A binder for this site had to solve two chemical problems at once: covering exposed, greasy helical side chains, and satisfying the charges and backbone groups of the loops and strands beside them. The target was a DUF5659 domain-containing protein from Candidatus Roizmanbacteria, possibly a single domain of it, and the binder was a nanobody. Every structure and binding effect described here was predicted by computation, not measured.

Target sequence: MENTYRTKDLASAAMLIVKGHPMLQMEREAEICFFIFSSEQECERLSDQFFFGEVLVNARDYYEAMNRLKNKIFSYISYGKSHENTHIKQ

Starting nanobody, numbered sequentially rather than by an antibody scheme: QVQLVESGGGLVQPGGSLRLSCAASGFTLSDYWMGWFRQDPGKEREFVAALPPGGGGPAYADSVKGRFTISRDNAKNTLYLQMNNPKPEDTAVYYCARVDFYFGRDSDPFKVYWGQGTQVTVSS

Folding the sequences together gives this model.
């Protein structure tokens, strides 16, 4: 079984997609959404490099990946409903 | 305070049309990712449509593509869902939502603010 990399950092997830690591799935653990990738060691290395500002990506590709990821999150919201406090009083 | 108030629900005939509204207060609607969701009796809440801030294009669930249109009016700070050619399967409570996204290794990636919902019933 291939080891997976997981992160809750949306910015890292979009970068990994642009670098050719498609997101395998989204998982909810203890009300936190995680983005799951294969190739654990390579994805971890890239994510650490990204944190230190050492990764270059095409800016348009990153923008598009981020928007697609956010759209996919909308689909996942319905599975793992979050109870969000609304400040609406009746 | 973030408030989302849906309106415009009601009874509609198949093949007709209905426009839902979501009045936002406490924030500028066009700065945020907004969406419509719906919930059938006895089912989980499901995604209908999303609208990014700025000039990005909307996204739709496959079941409503070509029939429903999400839009906003910045002057009224109001989000819309235009429902054309509704079907009995579209009967549900419809919810407006604001979704905030967060970055960084220490943050949850998103948080959802829900409205109270508006009932849409498509007669058979």
């Amino acid at each position: 079984m291939e080891n997976t990399y997981r992160t809750k950092d949306l910015a890292s997830a979009a970068m990994l997609i642009v670098k050719g690591h498609p997101m395998l799935q989204m998982e909810r653990e203890a009300e936190i959404c995680f983005f799951i990738f294969s190739s654990e060691q390579e994805c971890e290395r890239l994510s650490d490099q990204f944190f230190f500002g050492e990764v270059l990506v095409n800016a348009r590709d990153y923008y598009e990946a981020m928007n697609r990821l956010k759209n996919k999150i909308f689909s996942y919201i319905s599975y793992g409903k979050s109870h969000e406090n609304t400040h609406i009083k009746q | 305070q973030v408030q989302l108030v849906e309106s415009g629900g009601g009874l509609v005939q198949p093949g007709g049309s209905l426009r839902l509204s979501c009045a936002a207060s406490g924030f500028t609607l066009s700065d945020y990712w907004m969406g419509w969701f719906r919930q059938d009796p006895g089912k989980e809440r499901e995604f209908v449509a999303a609208l990014p801030p700025g000039g990005g294009g909307p996204a739709y669930a496959d079941s409503v593509k070509g029939r429903f249109t999400i839009s906003r009016d910045n002057a009224k700070n109001t989000l819309y869902l235009q429902m054309n050619n509704p079907k009995p399967e579209d009967t549900a409570v419809y919810y407006c939502a604001r979704v905030d996204f967060y970055f960084g290794r220490d943050s949850d990636p998103f948080k959802v603010y829900w409205g109270q919902g508006t009932q849409v019933t498509v007669s058979s």

At the outset, the binder's framework residues Phe37 and Phe47 lay against target Phe74, while its third hypervariable loop, CDR3, spanned target Leu10, Ile73 and Ile77 and reached Asp48. Substitutions, always in the binder, fell in CDR3 unless noted.

The first candidate combined F103L, D108R and V112I. Binder Phe103 had covered target Leu10, Ala11 and Met66, Asp108 had grazed Ile32, and Val112 had rested on Ile77. The result was less likely to bind, by the model. Leu103 fell short of target Met66, and binder Arg45 lost its hydrogen bond to target Ser78, either of which may have mattered.

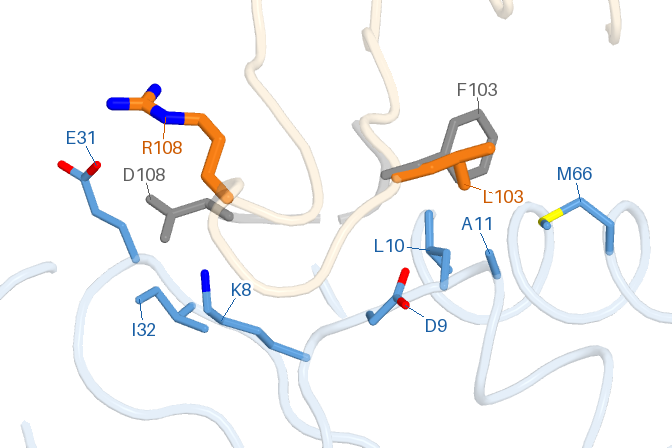
F103L and D108R near target Leu10, Ala11, Glu31 and Met66, with old side chains gray, new ones orange and target residues blue. Only one of the repeated predictions is pictured each time, with dashes for its possible hydrogen bonds; the description keeps to bonds found in a majority of the models.

Next came G104Y, S107W and F110E. Binder Gly104 had hydrogen-bonded through its backbone to target Asp9, Ser107 had brushed Lys8, and Phe110 had covered Cys33, Ile73 and Ile77. The set was computed to be strongly unfavorable, and no reliable pose emerged. Placing a carboxylate against hydrophobic residues was one plausible cost, crowding by two large rings another.

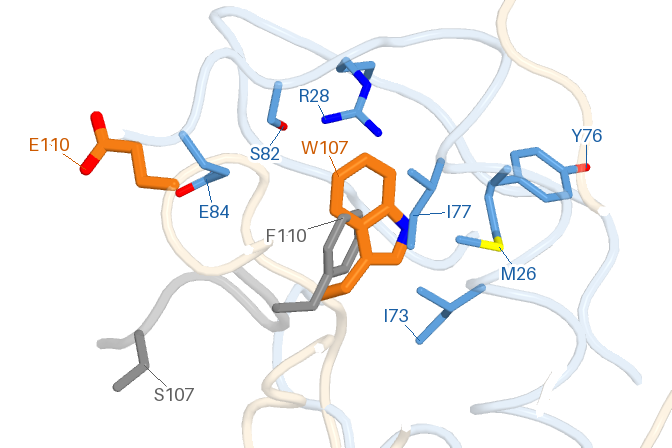
F110E and S107W, overlaid on the earlier pose, near target Arg28, Ile73 and Ile77.

D108S, F110Y and V112A altered the binder residues skimming target Ile32, covering Cys33, Ile73 and Ile77, and touching Ile77, respectively. By the model, binding became less likely. Tyr110 kept the ring's contacts, but Ala112 no longer held target Ile77, suggesting that alanine was too short.

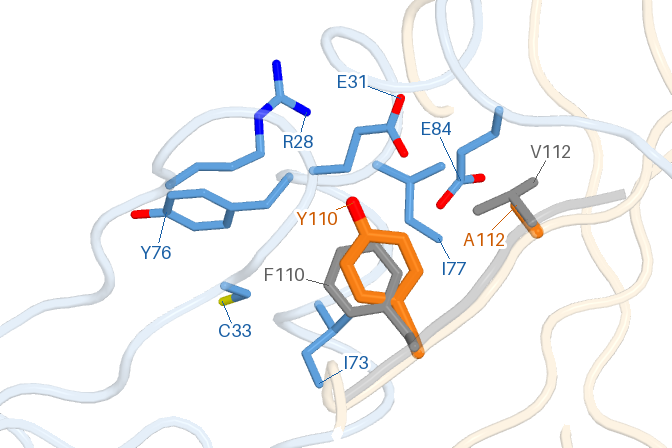
F110Y and V112A near target Cys33, Ile73 and Ile77.

F103I and P109Q replaced the binder's ring over target Leu10, Ala11 and Met66 and its proline against Phe35. This pair was computed to be favorable and became the working design. The pose shifted: Gln109 hydrogen-bonded to the backbone of target Lys8 and Cys33 and packed against Cys33 and Ile73, while binder Ser107 gained a backbone bond to Lys8. Ile103 retained only target Ala11. A glutamine amide can both donate and accept hydrogen bonds, which probably suited this exposed backbone.

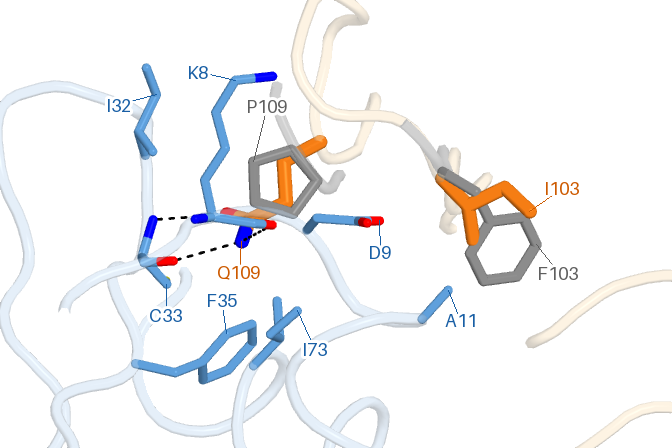
P109Q and F103I with target Lys8, Ala11, Cys33 and Ile73.

F101L, R105K and S107D followed. Binder Phe101 had nestled among target Leu10, Lys70, Ile73 and Phe74, Arg105 had bonded to the Ser47 backbone and paired with Asp48, and Ser107 had held Lys8. The candidate was far less likely to bind, by the model, and could not be placed confidently. Lysine keeps the charge but lacks arginine's spread of hydrogen-bond donors, one possible cause among the three changes.

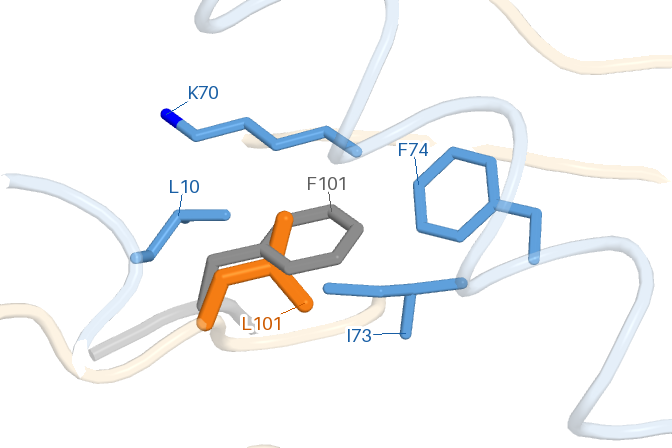
F101L amid target Leu10, Lys70, Ile73 and Phe74.

Another candidate joined A50P and G57K in CDR2 with I103V. Binder Ala50 had touched target Phe74, Gly57 had had no steady partner, and Ile103 had touched Ala11. Computed to be favorable, all three were carried forward. Pro50 and Val103 kept the same partners and Lys57 merely grazed target Asn71, so the contacts did not explain the gain.

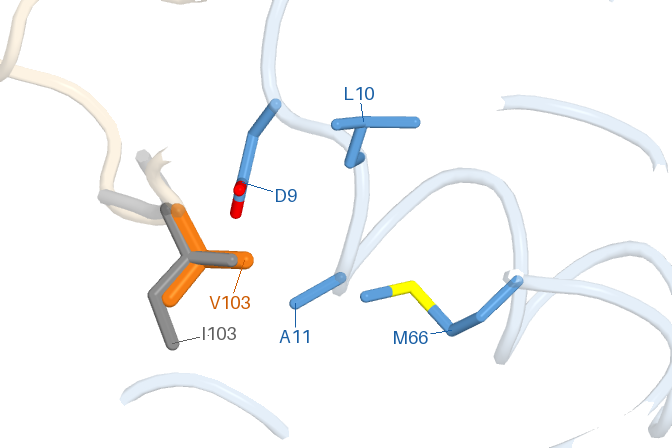
I103V beside target Asp9, Leu10 and Ala11.

F101Y, Y102S and F110Y came next. Binder Phe101 still lay among target Leu10, Lys70, Ile73 and Phe74, Tyr102 skimmed Leu10, and Phe110 covered Ile73 and Ile77. This candidate was more likely to bind, by the model, and became the working design. Tyr101 gave up target Phe74 but hydrogen-bonded to the Lys70 backbone, and Tyr110 bonded to the Glu31 backbone. Tyrosine seemed to suit these borders, its ring covering carbon while its hydroxyl found a polar partner. F110Y had earlier lacked that bond in an unfavorable candidate, so its value probably depended on its neighbors.

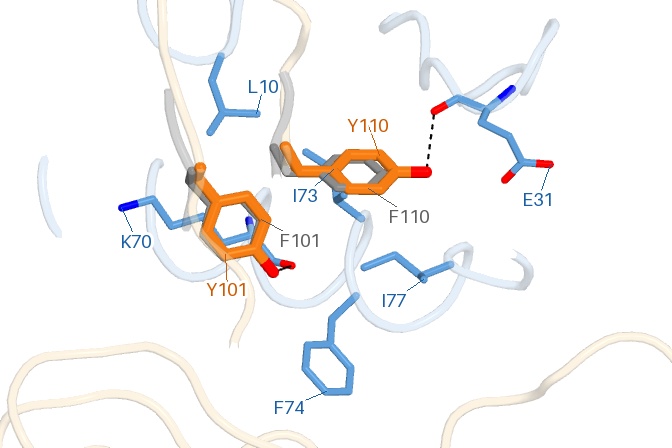
F101Y and F110Y with target Glu31, Lys70, Ile73 and Ile77.

Y101M, D108F and Y110H replaced both of those binder tyrosines and the aspartate grazing target Ile32. The effect was computed to be very unfavorable. Met101 and Phe108 found hydrophobic partners, but His110 reached only target Ile77. Both tyrosine hydrogen bonds vanished, as did the binder's backbone bonds to target Lys8 and Asp9. Greasy contact apparently could not replace that network.

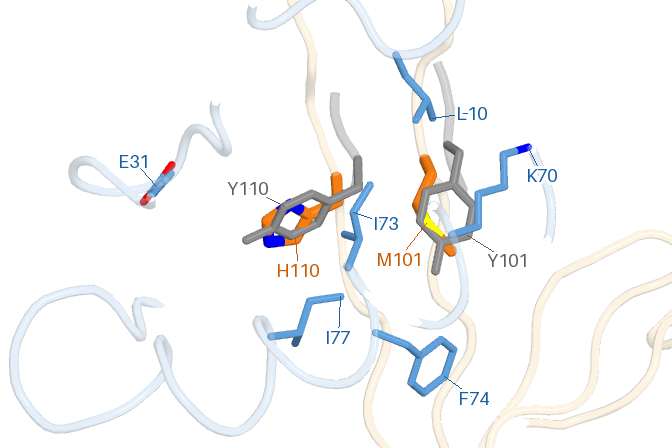
Y101M and Y110H near target Glu31, Lys70, Ile73 and Ile77.

Y101H, D106Y and Y110F again changed the tyrosines bonded to target Lys70 and Glu31, along with an aspartate brushing Lys8. Binding was much less likely, by the model. His101 preserved its predecessor's contacts and Tyr106 reached target Phe51, but Phe110, lacking a hydroxyl, lost Glu31. That loss alone hardly explained so large a drop.

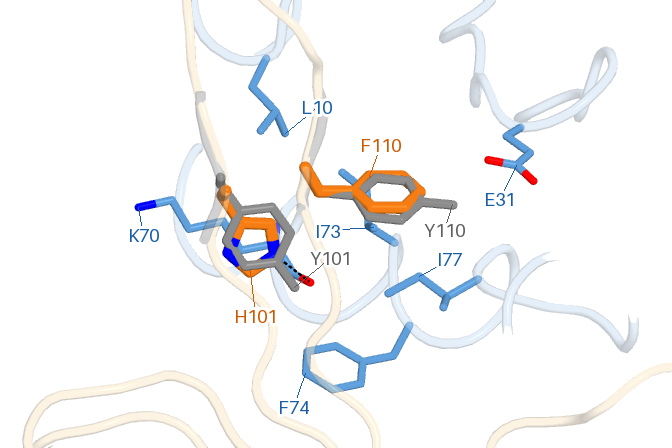
Y101H and Y110F near target Leu10, Glu31, Lys70 and Ile73.

P50A in CDR2, Y101F and Q109P restored starting residues where the binder had touched target Phe74, the Lys70 backbone, and the Lys8 and Cys33 backbone, respectively. The reversions were computed to be unfavorable. Phe101 regained target Phe74 and Pro109 regained Phe35, but neither side chain could hydrogen-bond, and binder Ser107 and Tyr110 lost their bonds too. The polar contacts appeared to support one another.

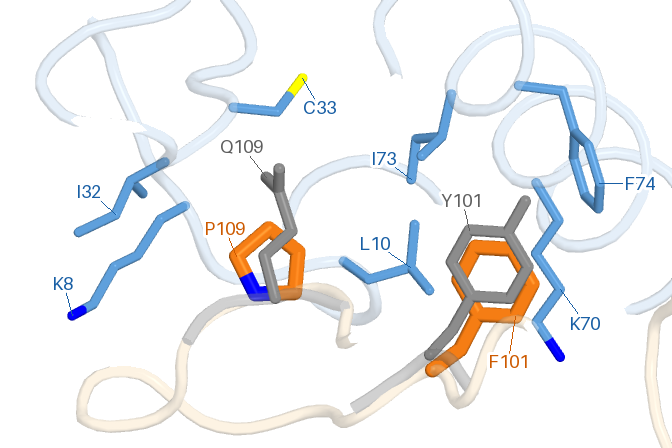
Q109P and Y101F with target Lys8, Cys33, Lys70 and Phe74.

G104F and D106L changed the binder glycine bonded to target Asp9 and the aspartate skimming Lys8. By the model, this candidate was far less likely to bind. Phe104 kept the backbone bond and added packing on target Ala11, Phe50 and Phe51, yet binder Arg105 lost its bond to target Ser47. The ring may have disturbed a turn that relied on glycine's flexibility.

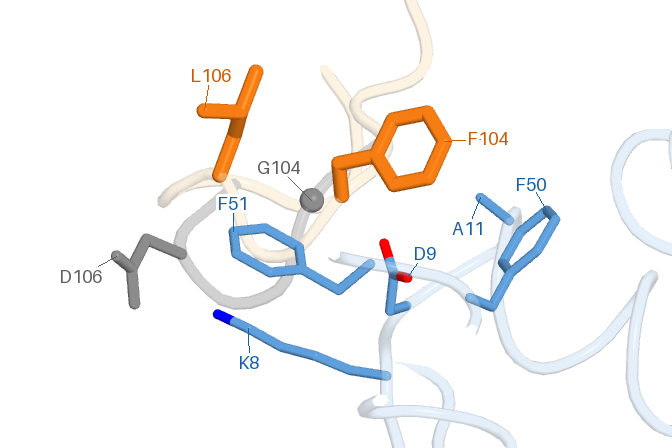
G104F and D106L near target Lys8, Asp9, Phe50 and Phe51.

G35K in CDR1 and A59L in CDR2 were combined with S107E. Binder Gly35 and Ala59 had only grazed target Phe74 and Asn71, while Ser107 had bonded to Lys8. The trio was computed to be strongly unfavorable. Lys35 and Leu59 formed hydrogen bonds to target Lys70 and Asn71, but the pose moved, separating binder Phe37 from target Ile77 and binder Glu44 from target Ser78. The added bulk probably displaced the framework.

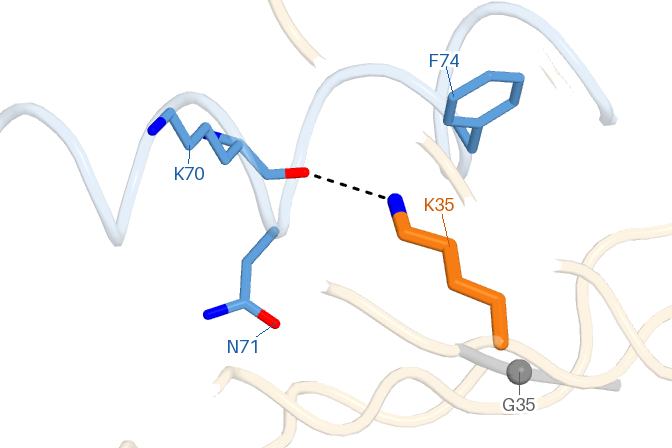
G35K beside target Lys70, Asn71 and Phe74.

G104Y returned with Y113F, replacing the binder's glycine at target Asp9 and a tyrosine without steady contact. The chance of binding fell sharply, by the model. Tyr104 barely reached Asp9, and binder Arg105 lost both target Ser47 and Asp48. Since Phe113 also made no steady contact, bulk at position 104 was the likelier cause.

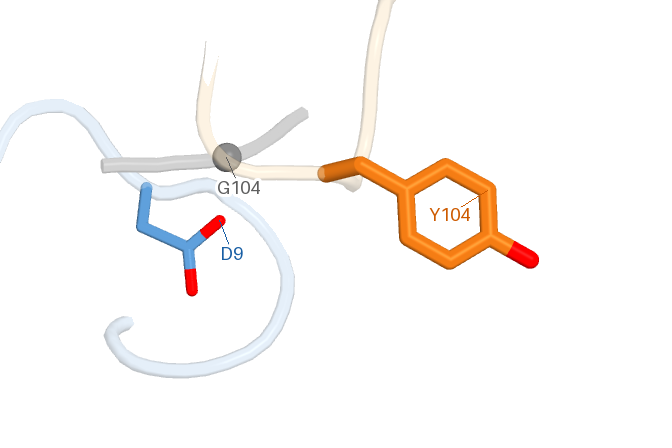
G104Y beside target Asp9.

P50A and K57D in CDR2 accompanied Q109P. Binder Pro50 had touched target Phe74, Lys57 had had no lasting partner, and Gln109 had bridged Lys8 and Cys33. This combination was computed to be highly unfavorable. In a shifted pose, Pro109 touched only target Cys33, and binder Ser107 again lost target Lys8. Removing the glutamine probably contributed, though the charge reversal at position 57 could have too.

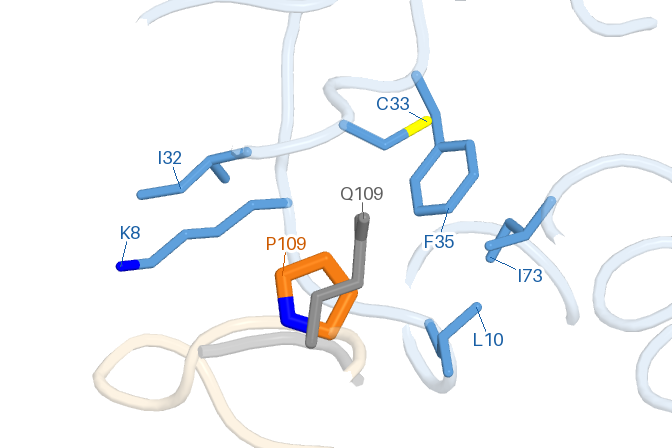
Q109P near target Lys8, Ile32, Cys33 and Phe35.

P50V in CDR2, Y101E and S107W altered the binder's contacts with target Phe74, the Leu10, Lys70 and Ile73 cluster, and Lys8, respectively. The candidate was much less likely to bind, by the model, with no dependable pose. Glutamate may have been poorly tolerated against that largely nonpolar cluster, although the substitutions could not be separated.

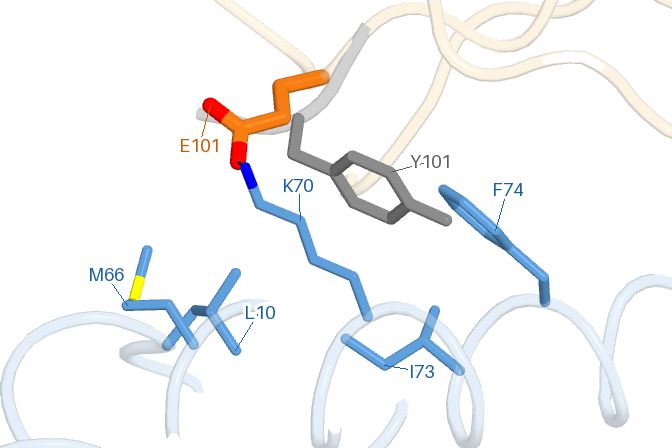
Y101E among target Leu10, Lys70, Ile73 and Phe74.

P50W in CDR2 and R105W replaced the binder proline on target Phe74 and the arginine engaging Ser47, Asp48 and Phe51. The pair was computed to be severely unfavorable, again without a trustworthy pose. Tryptophan could not supply the salt bridge and may have been too large at position 50.

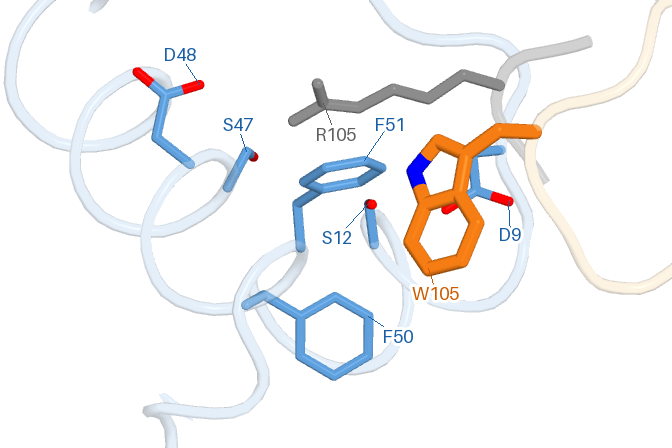
R105W near target Ser47, Asp48 and Phe51.

The best design overall therefore carried A50P, G57K, F101Y, Y102S, F103V, P109Q and F110Y. It had a confidently predicted interface and was far more likely to bind than the start, by the model.

Final sequence: QVQLVESGGGLVQPGGSLRLSCAASGFTLSDYWMGWFRQDPGKEREFVAPLPPGGGKPAYADSVKGRFTISRDNAKNTLYLQMNNPKPEDTAVYYCARVDYSVGRDSDQYKVYWGQGTQVTVSS

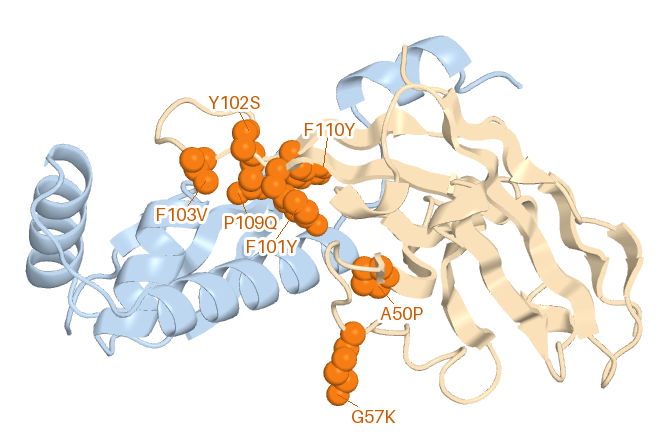
The final complex, with the target pale blue, the binder pale orange and side chains differing from the start as orange spheres.

The predictions favored a hydrophobic center edged with hydrogen bonds, although every substitution was tested in company. Target Phe74 and Ile77 were covered by the binder's aromatic Phe37, Phe47 and Trp114 and compact Pro50, Val99 and Val112. Around target Ile73, the favored binder residues were tyrosines at 101 and 110 and glutamine at 109, each combining packing with bonds to target backbone. Gly104 and Ser107 held the target's Asp9 and Lys8, and Arg105 supplied the positive charge for Asp48. The predictions argued against acids at binder positions 101 and 110, bulk at 35, 50, 104 or 107, and extra packing gained at the expense of those hydrogen bonds.